Student: The target is a DoxX family protein from Gordonia alkanivorans.

Target sequence: MDTDEGVGGVASTDRESKAARVFGLVLAGVGIAHWLRPAAFDDLTSRAFPTDTRRWTLRNGTTEALLGVAIASRRLRPVGLVGLLGYVAFLAWRGVQARG

Starting minibinder: DEDEDEDEDEEEEEEEEEEEENDRFALKLLKVLKPLMEYLIAVLEQAIAENEAAGEGGPYSEAEIAVMEAALALLAIHAEYNAALIIELEEELQ

The predicted pose of the binder on its target:
Amino acid sequence: MDTDEGVGGVASTDRESKAARVFGLVLAGVGIAHWLRPAAFDDLTSRAFPTDTRRWTLRNGTTEALLGVAIASRRLRPVGLVGLLGYVAFLAWRGVQARG
Amino acid sequence: DEDEDEDEDEEEEEEEEEEEENDRFALKLLKVLKPLMEYLIAVLEQAIAENEAAGEGGPYSEAEIAVMEAALALLAIHAEYNAALIIELEEELQ
Repeated sequence: MDTDEGVGGVASTDRESKAARVFGLVLAGVGIAHWLRPAAFDDLTSRAFPTDTRRWTLRNGTTEALLGVAIASRRLRPVGLVGLLGYVAFLAWRGVQARG
Repeated sequence: DEDEDEDEDEEEEEEEEEEEENDRFALKLLKVLKPLMEYLIAVLEQAIAENEAAGEGGPYSEAEIAVMEAALALLAIHAEYNAALIIELEEELQ
């Protein structure tokens, strides 16, 4: 009924917004870590990008930072979430290609 | 020849000091991020499981689940790698 759905909907929406904001901030932090210590992330990057690895480390860090900020923002979150899907699909594709 | 060697050694020393400072900042950042990533992984796994258990009447659309699964995959990769990196940085800095 309307009362139960209203209460559940409000609580679910608020929890989802808080979780999305925390995820965005964490992703942005991880992205910033790539720029603080790119050599430390080059080994991870090389798993999908074995050539020109340093450049990809910085590109991926920037992408994650931008996506993280967008997801943390309520206004930009839909764009950030679509970008997240594309980025993860791209990483998965590159990872499969690097193995094979 | 001697002057060139001294300038080169000085530049290399400064680069090493900056790299160590960046490693210390990165270690601190990763240590803060680690428990937050673990929390987010638990929240996402729980939300996906609750939606699956609810079946057809679950609170999340297929698009929302796809986003949650993408987020979980990215978190899992980074959490695994960052945990190993924390150990490596602690060994190098200590």

Tutor: All structures and binding effects here come from computation, not measurement.

Student: What does Glu19→Leu/Leu30→Ile/Leu33→Phe do to the binder?

Tutor: Leu33 lies against target Val26, Gly29 and Val30, Leu30 grazes target Ala33, and Glu19 has no steady partner. The mutant ranks lower, so the start remains the incumbent. No reliable bound arrangement emerges. Phenylalanine may crowd that patch, but its effect isn't isolated.

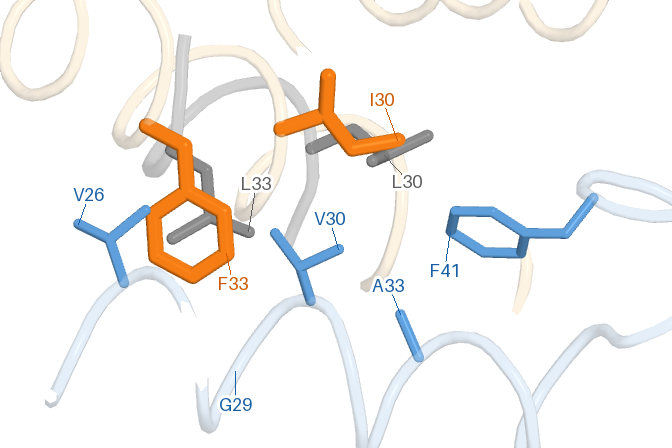
Leu33→Phe and Leu30→Ile (old side chains gray, new orange) near target Val26, Gly29, Val30 and Ala33 (blue). These views use one predicted model apiece and draw its polar contacts as dashes; the text goes by what most predictions agree on, which may be fewer bonds.

Student: And Asn22→Lys/Glu64→Lys?

Tutor: Neither original binder residue contacts the target steadily. Predicted affinity increases, and both mutations are kept. Lys64 forms a salt bridge with target Glu16, while Lys22 only brushes target Leu36, so the new charge pair is the likelier explanation.

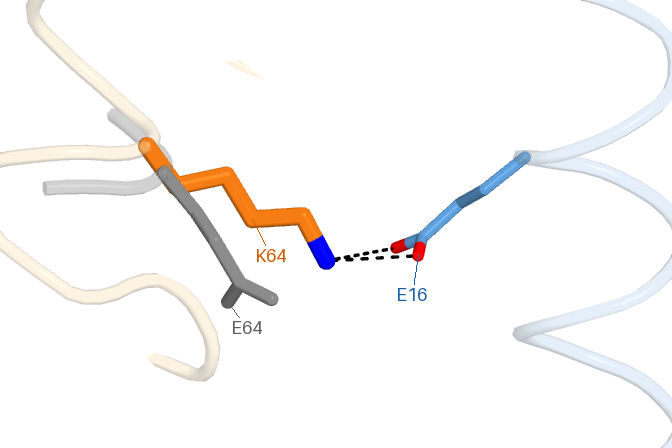
Binder Glu64→Lys beside target Glu16.

Student: What about Asp23→Trp/Leu30→Met?

Tutor: Asp23 makes a salt bridge with target Arg37, and Leu30 skims target Ala33. The pair is predicted to impair binding and is dropped. Methionine adds no contact, and tryptophan still touches the arginine but cannot pair with its charge, which probably matters.

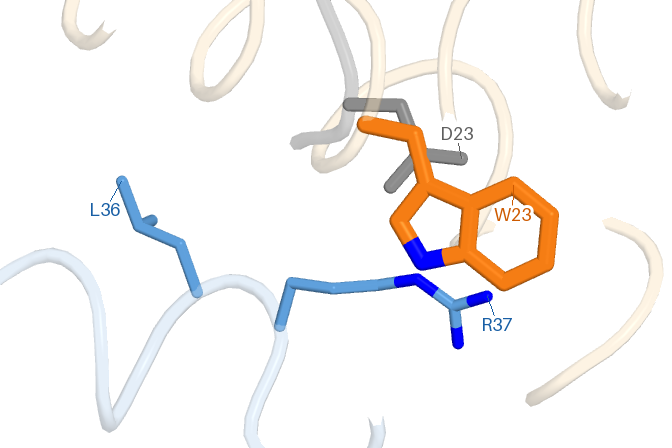
Asp23→Trp with target Leu36 and Arg37.

Student: How does Ala26→Leu fare?

Tutor: The alanine touches only target Leu36. This mutant ranks far higher and becomes the incumbent. Leucine reaches target Ala33, Leu36 and Arg37, apparently filling space that a methyl group leaves empty. Binder Tyr81 also gains contacts with target Ala40 and Phe41, including a backbone hydrogen bond to the former.

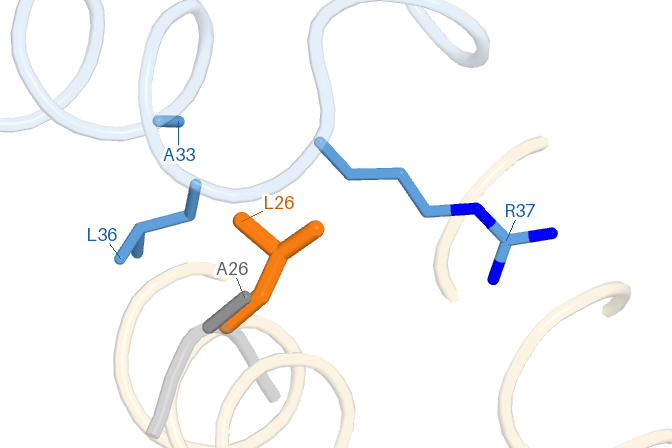
Ala26→Leu among target Ala33, Leu36 and Arg37.

Student: What happens with Leu75→Phe/Ile77→Thr?

Tutor: These second-helix residues rest on target Phe23 and Leu44, respectively. Predicted affinity decreases sharply, so neither mutation stays. Phe75 extends to target Val26 and Leu27, but Thr77 hardly reaches Leu44, and contacts elsewhere shift. The ring may unseat the helix, threonine may sacrifice hydrophobic contact, or both.

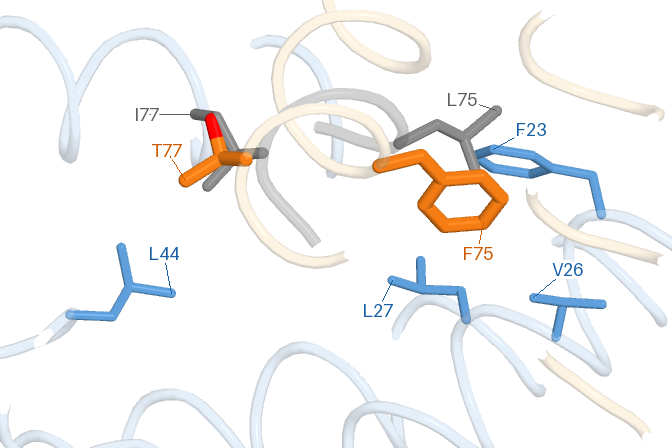
Leu75→Phe/Ile77→Thr with target Phe23, Val26, Leu27 and Leu44.

Student: And Leu30→Arg/Tyr60→His/Glu92→Ala?

Tutor: Leu30 now has no steady partner, the loop's Tyr60 grazes target Glu16, and Glu92 pairs with target Arg37. The mutant is predicted to bind far worse and is discarded. Arg30 and His60 make only glancing contacts, the salt bridge disappears, and binder Leu29 and Tyr81 lose packing. Any of these changes could contribute.

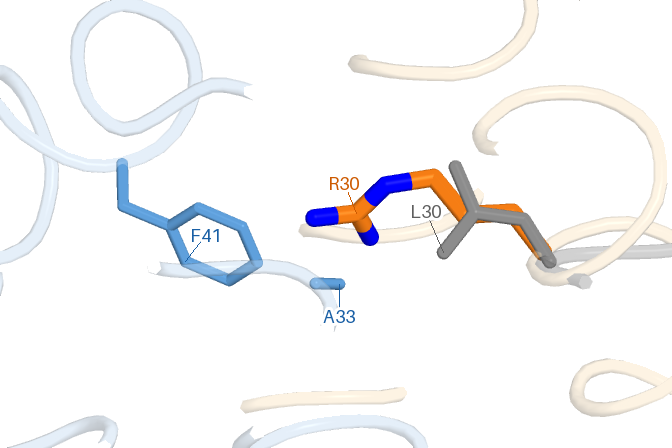
Leu30→Arg near target Ala33 and Phe41.

Student: What does Val43→Glu do?

Tutor: Val43, on the first helix, has no lasting target contact. The ranking is essentially unchanged, and valine stays. Glutamate does form a salt bridge with target Arg15, but the cost of taking water away from both charges may cancel the gain.

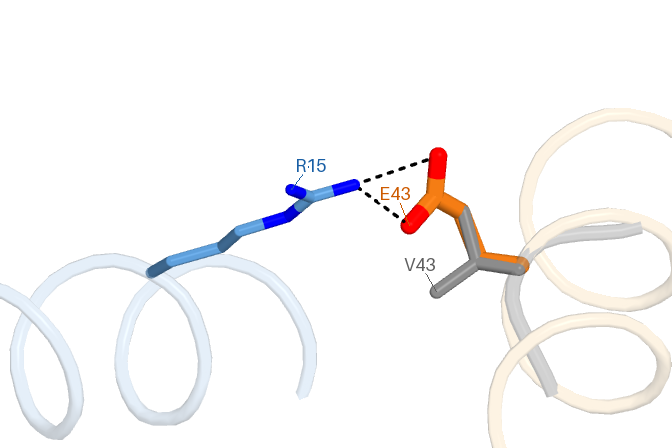
Val43→Glu beside target Arg15.

Student: How about His78→Ile?

Tutor: His78 sits against target Val30 and hydrogen-bonds to target Glu64. The mutation is predicted to impair binding severely, so histidine remains. The mutant cannot be placed confidently on the target. Plausibly, isoleucine leaves that glutamate without a polar partner in greasy surroundings.

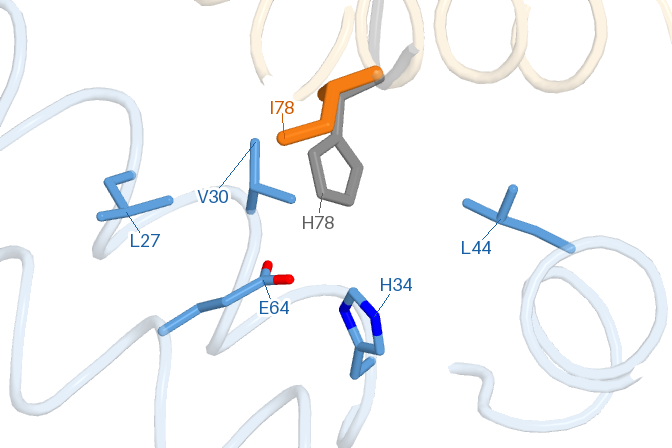
His78→Ile with target Val30, His34, Leu44 and Glu64.

Student: And binder Leu85→Arg?

Tutor: That leucine covers target Ala40 and Phe41. The mutant ranks lower and is set aside. Arginine hydrogen-bonds to the Ala40 backbone but leaves Phe41, and binder Glu92 loses its salt bridge. The new bond seemingly doesn't repay those losses.

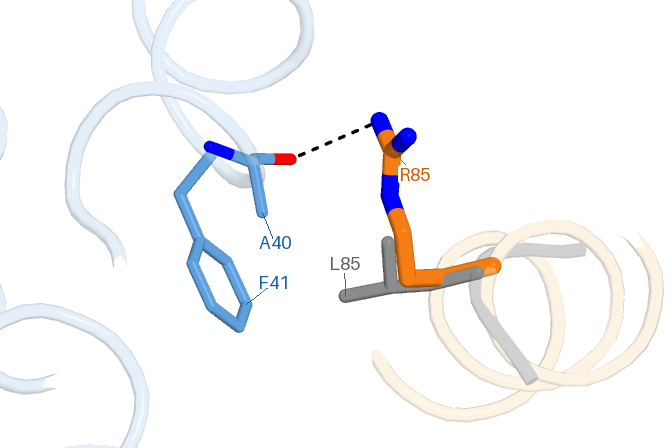
Binder Leu85→Arg with target Ala40 and Phe41.

Student: What comes of Glu11→Asp/Phe25→Glu/Leu74→Tyr?

Tutor: Glu11 has no steady contact, Phe25 touches target Leu36, and Leu74 meets target Leu27, Tyr87 and Val88. This mutant is predicted to bind better, and all three mutations carry forward. Tyr74 lies against target Phe23 and Leu27 and hydrogen-bonds to target Glu64, a bond binder His78 gives up. Asp11 and Glu25 make little or no contact, so tyrosine's combination of ring and hydroxyl is the likeliest cause, though it isn't tested alone.

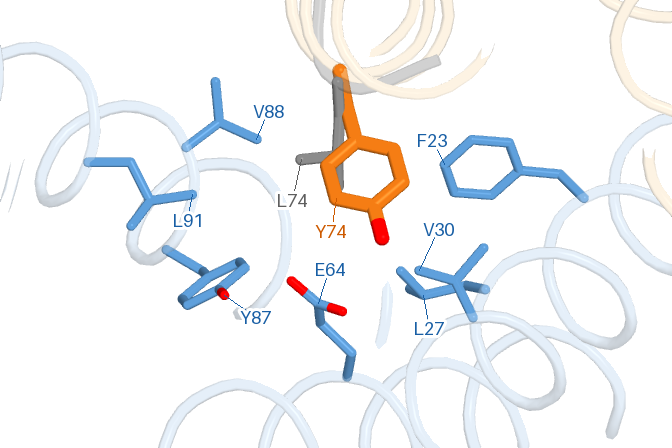
Leu74→Tyr among target Phe23, Leu27, Glu64, Tyr87 and Val88.

Student: And Tyr39→Phe/Glu50→Lys?

Tutor: Tyr39 leans on target Val22, while Glu50 has no regular partner. Predicted affinity holds about level, and the incumbent stands. Neither new residue contacts the target steadily, suggesting that the tyrosine's contact contributes little.

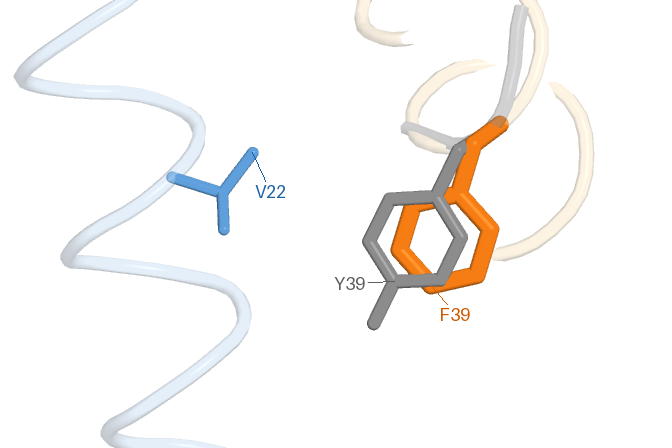
Tyr39→Phe near target Val22.

Student: What about Ala70→Phe?

Tutor: Ala70 faces target Val88. Predicted affinity decreases, so alanine stays. The ring touches target Leu85, Val88 and Ala89, but distant binder Lys22 loses contact with target Arg37. Perhaps the extra bulk shifts how the whole binder sits.

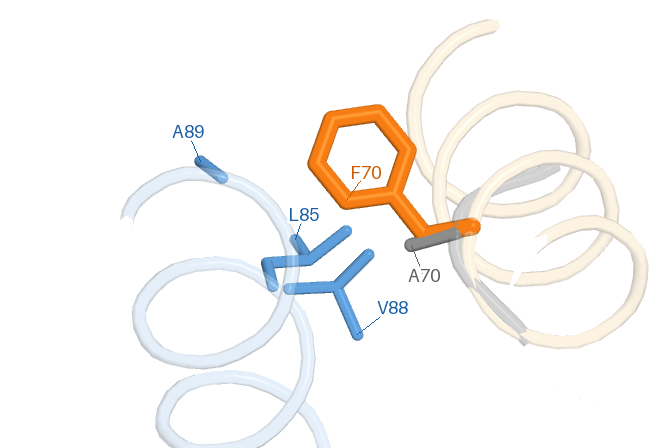
Ala70→Phe with target Leu85, Val88 and Ala89.

Student: How does Leu26→Met/Val67→Tyr compare?

Tutor: Leu26 now touches target Ala33, Leu36, Arg37 and Phe41, and Val67 meets target Leu81 and Leu85. The mutant ranks far lower and is dropped. Tyr67 adds a hydrogen bond to the Leu81 backbone, and salt bridges appear elsewhere, but binder Met26 and Tyr81 both miss target Phe41, and binder Ala70 leaves target Val88. Lost packing may outweigh the polar gains.

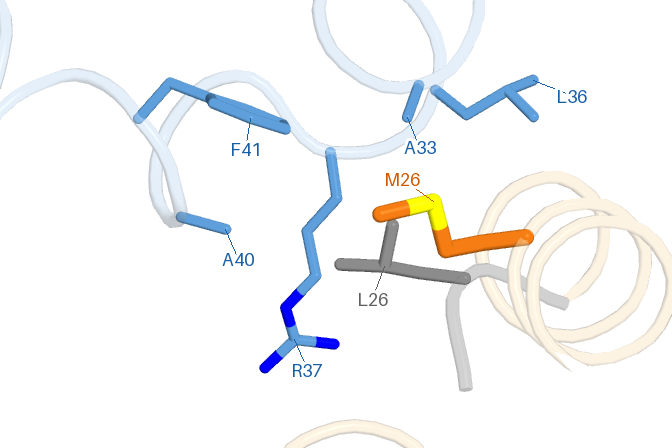
Leu26→Met with target Ala33, Leu36, Arg37 and Phe41.

Student: And Glu25→Tyr/Leu29→Tyr/Ala71→Trp?

Tutor: Glu25 brushes target Leu36, Leu29 covers target Gly29 and Ala33, and Ala71 abuts target Phe23. This mutant is predicted to bind much worse and isn't kept. Three large rings might overcrowd the interface, but without a dependable bound structure, contacts cannot explain the result.

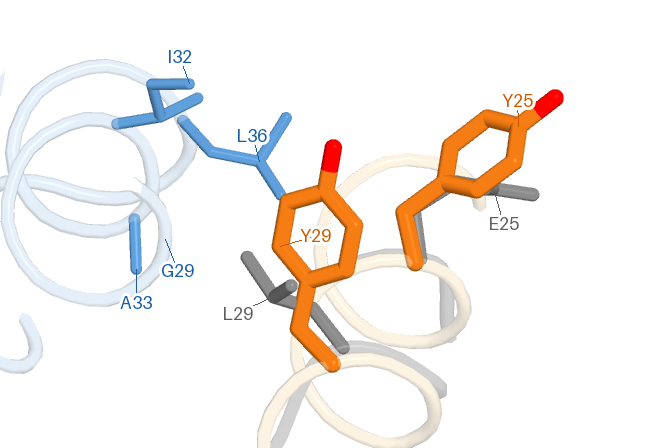
Leu29→Tyr and Glu25→Tyr near target Gly29, Ile32, Ala33 and Leu36.

Student: What does Tyr39→Trp/Leu75→Trp do?

Tutor: The originals touch target Val22 and Phe23, respectively. Predicted affinity decreases steeply, leaving the incumbent in place. Trp39 adds target Ala19 and Trp75 adds target Val26 and Leu27, yet binder Tyr74 loses target Phe23. Both mutants with a ring at binder position 75 fare badly, hinting at limited room, although each carries another mutation.

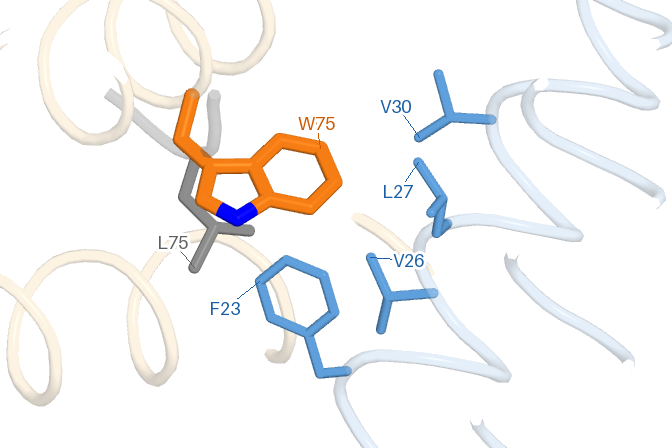
Leu75→Trp among target Phe23, Val26, Leu27 and Val30.

Student: And Asp23→Glu/Leu26→Ile/Ala71→Val?

Tutor: Asp23 pairs with target Arg37, Leu26 nestles among target Ala33, Leu36, Arg37 and Phe41, and Ala71 touches target Phe23. The mutant ranks much lower and is rejected. Glu23 keeps the salt bridge and Val71 keeps its partner, but Ile26 misses target Arg37 and Phe41. Isoleucine and valine branch close to the backbone, which may suit these helical sites poorly.

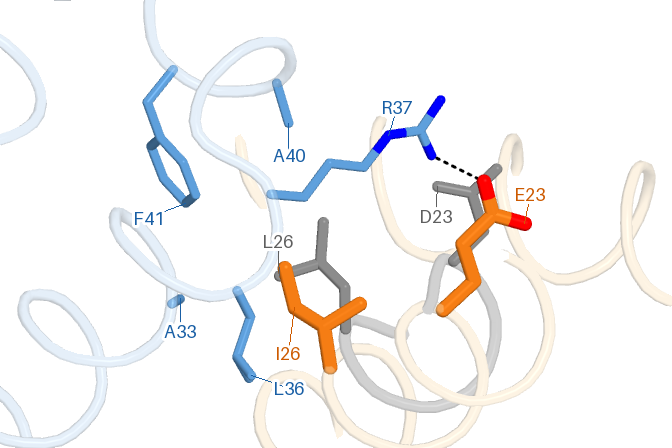
Leu26→Ile and Asp23→Glu with target Ala33, Leu36, Arg37 and Phe41.

Student: Which design is best overall?

Tutor: The one carrying Glu11→Asp/Asn22→Lys/Phe25→Glu/Ala26→Leu/Glu64→Lys/Leu74→Tyr. It is predicted to bind far better than the start, with a confidently modelled interface.

Final sequence: DEDEDEDEDEDEEEEEEEEEEKDRELLKLLKVLKPLMEYLIAVLEQAIAENEAAGEGGPYSEAKIAVMEAALAYLAIHAEYNAALIIELEEELQ

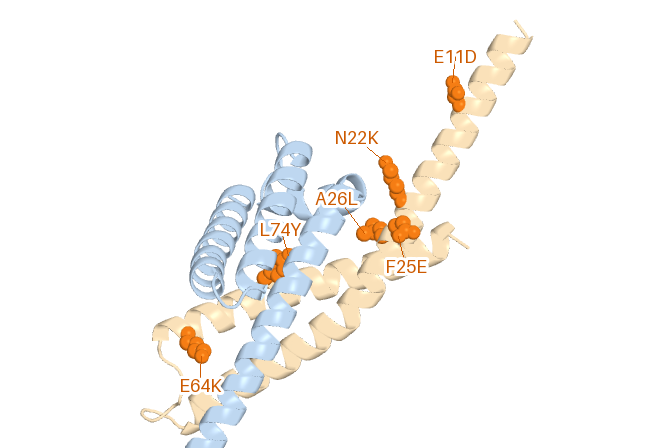
The final complex, with the target pale blue, the binder pale orange and the side chains that differ from the start as orange spheres.

Student: So what does this target want from a binder?

Tutor: The predictions favor two helices with a closely fitted hydrophobic face. On the first, leucine at position 26 gives the clearest gain, and binder Leu29, Leu33, Leu36, Met37 and Leu40 continue the strip along the target helix bearing Val22, Val26 and Ala33. On the second, binder Tyr81 and Leu85 cover target Phe41, and leucine is preferred to arginine at 85.

They also favor polar partners for three target charges: a hydrogen-bond donor for Glu64, supplied by binder Tyr74 with His78 retained nearby; a positive residue for Glu16, as binder Lys64 provides; and a negative one for Arg37, as binder Asp23 provides. Much of that evidence comes from combined mutations.

Avoid isoleucine at binder position 78 and phenylalanine at 70. More tentatively, keep 71 small, keep rings out of 75, and avoid methionine or isoleucine at 26. Extra contacts do not reliably raise predicted affinity, especially when existing packing is lost to make them.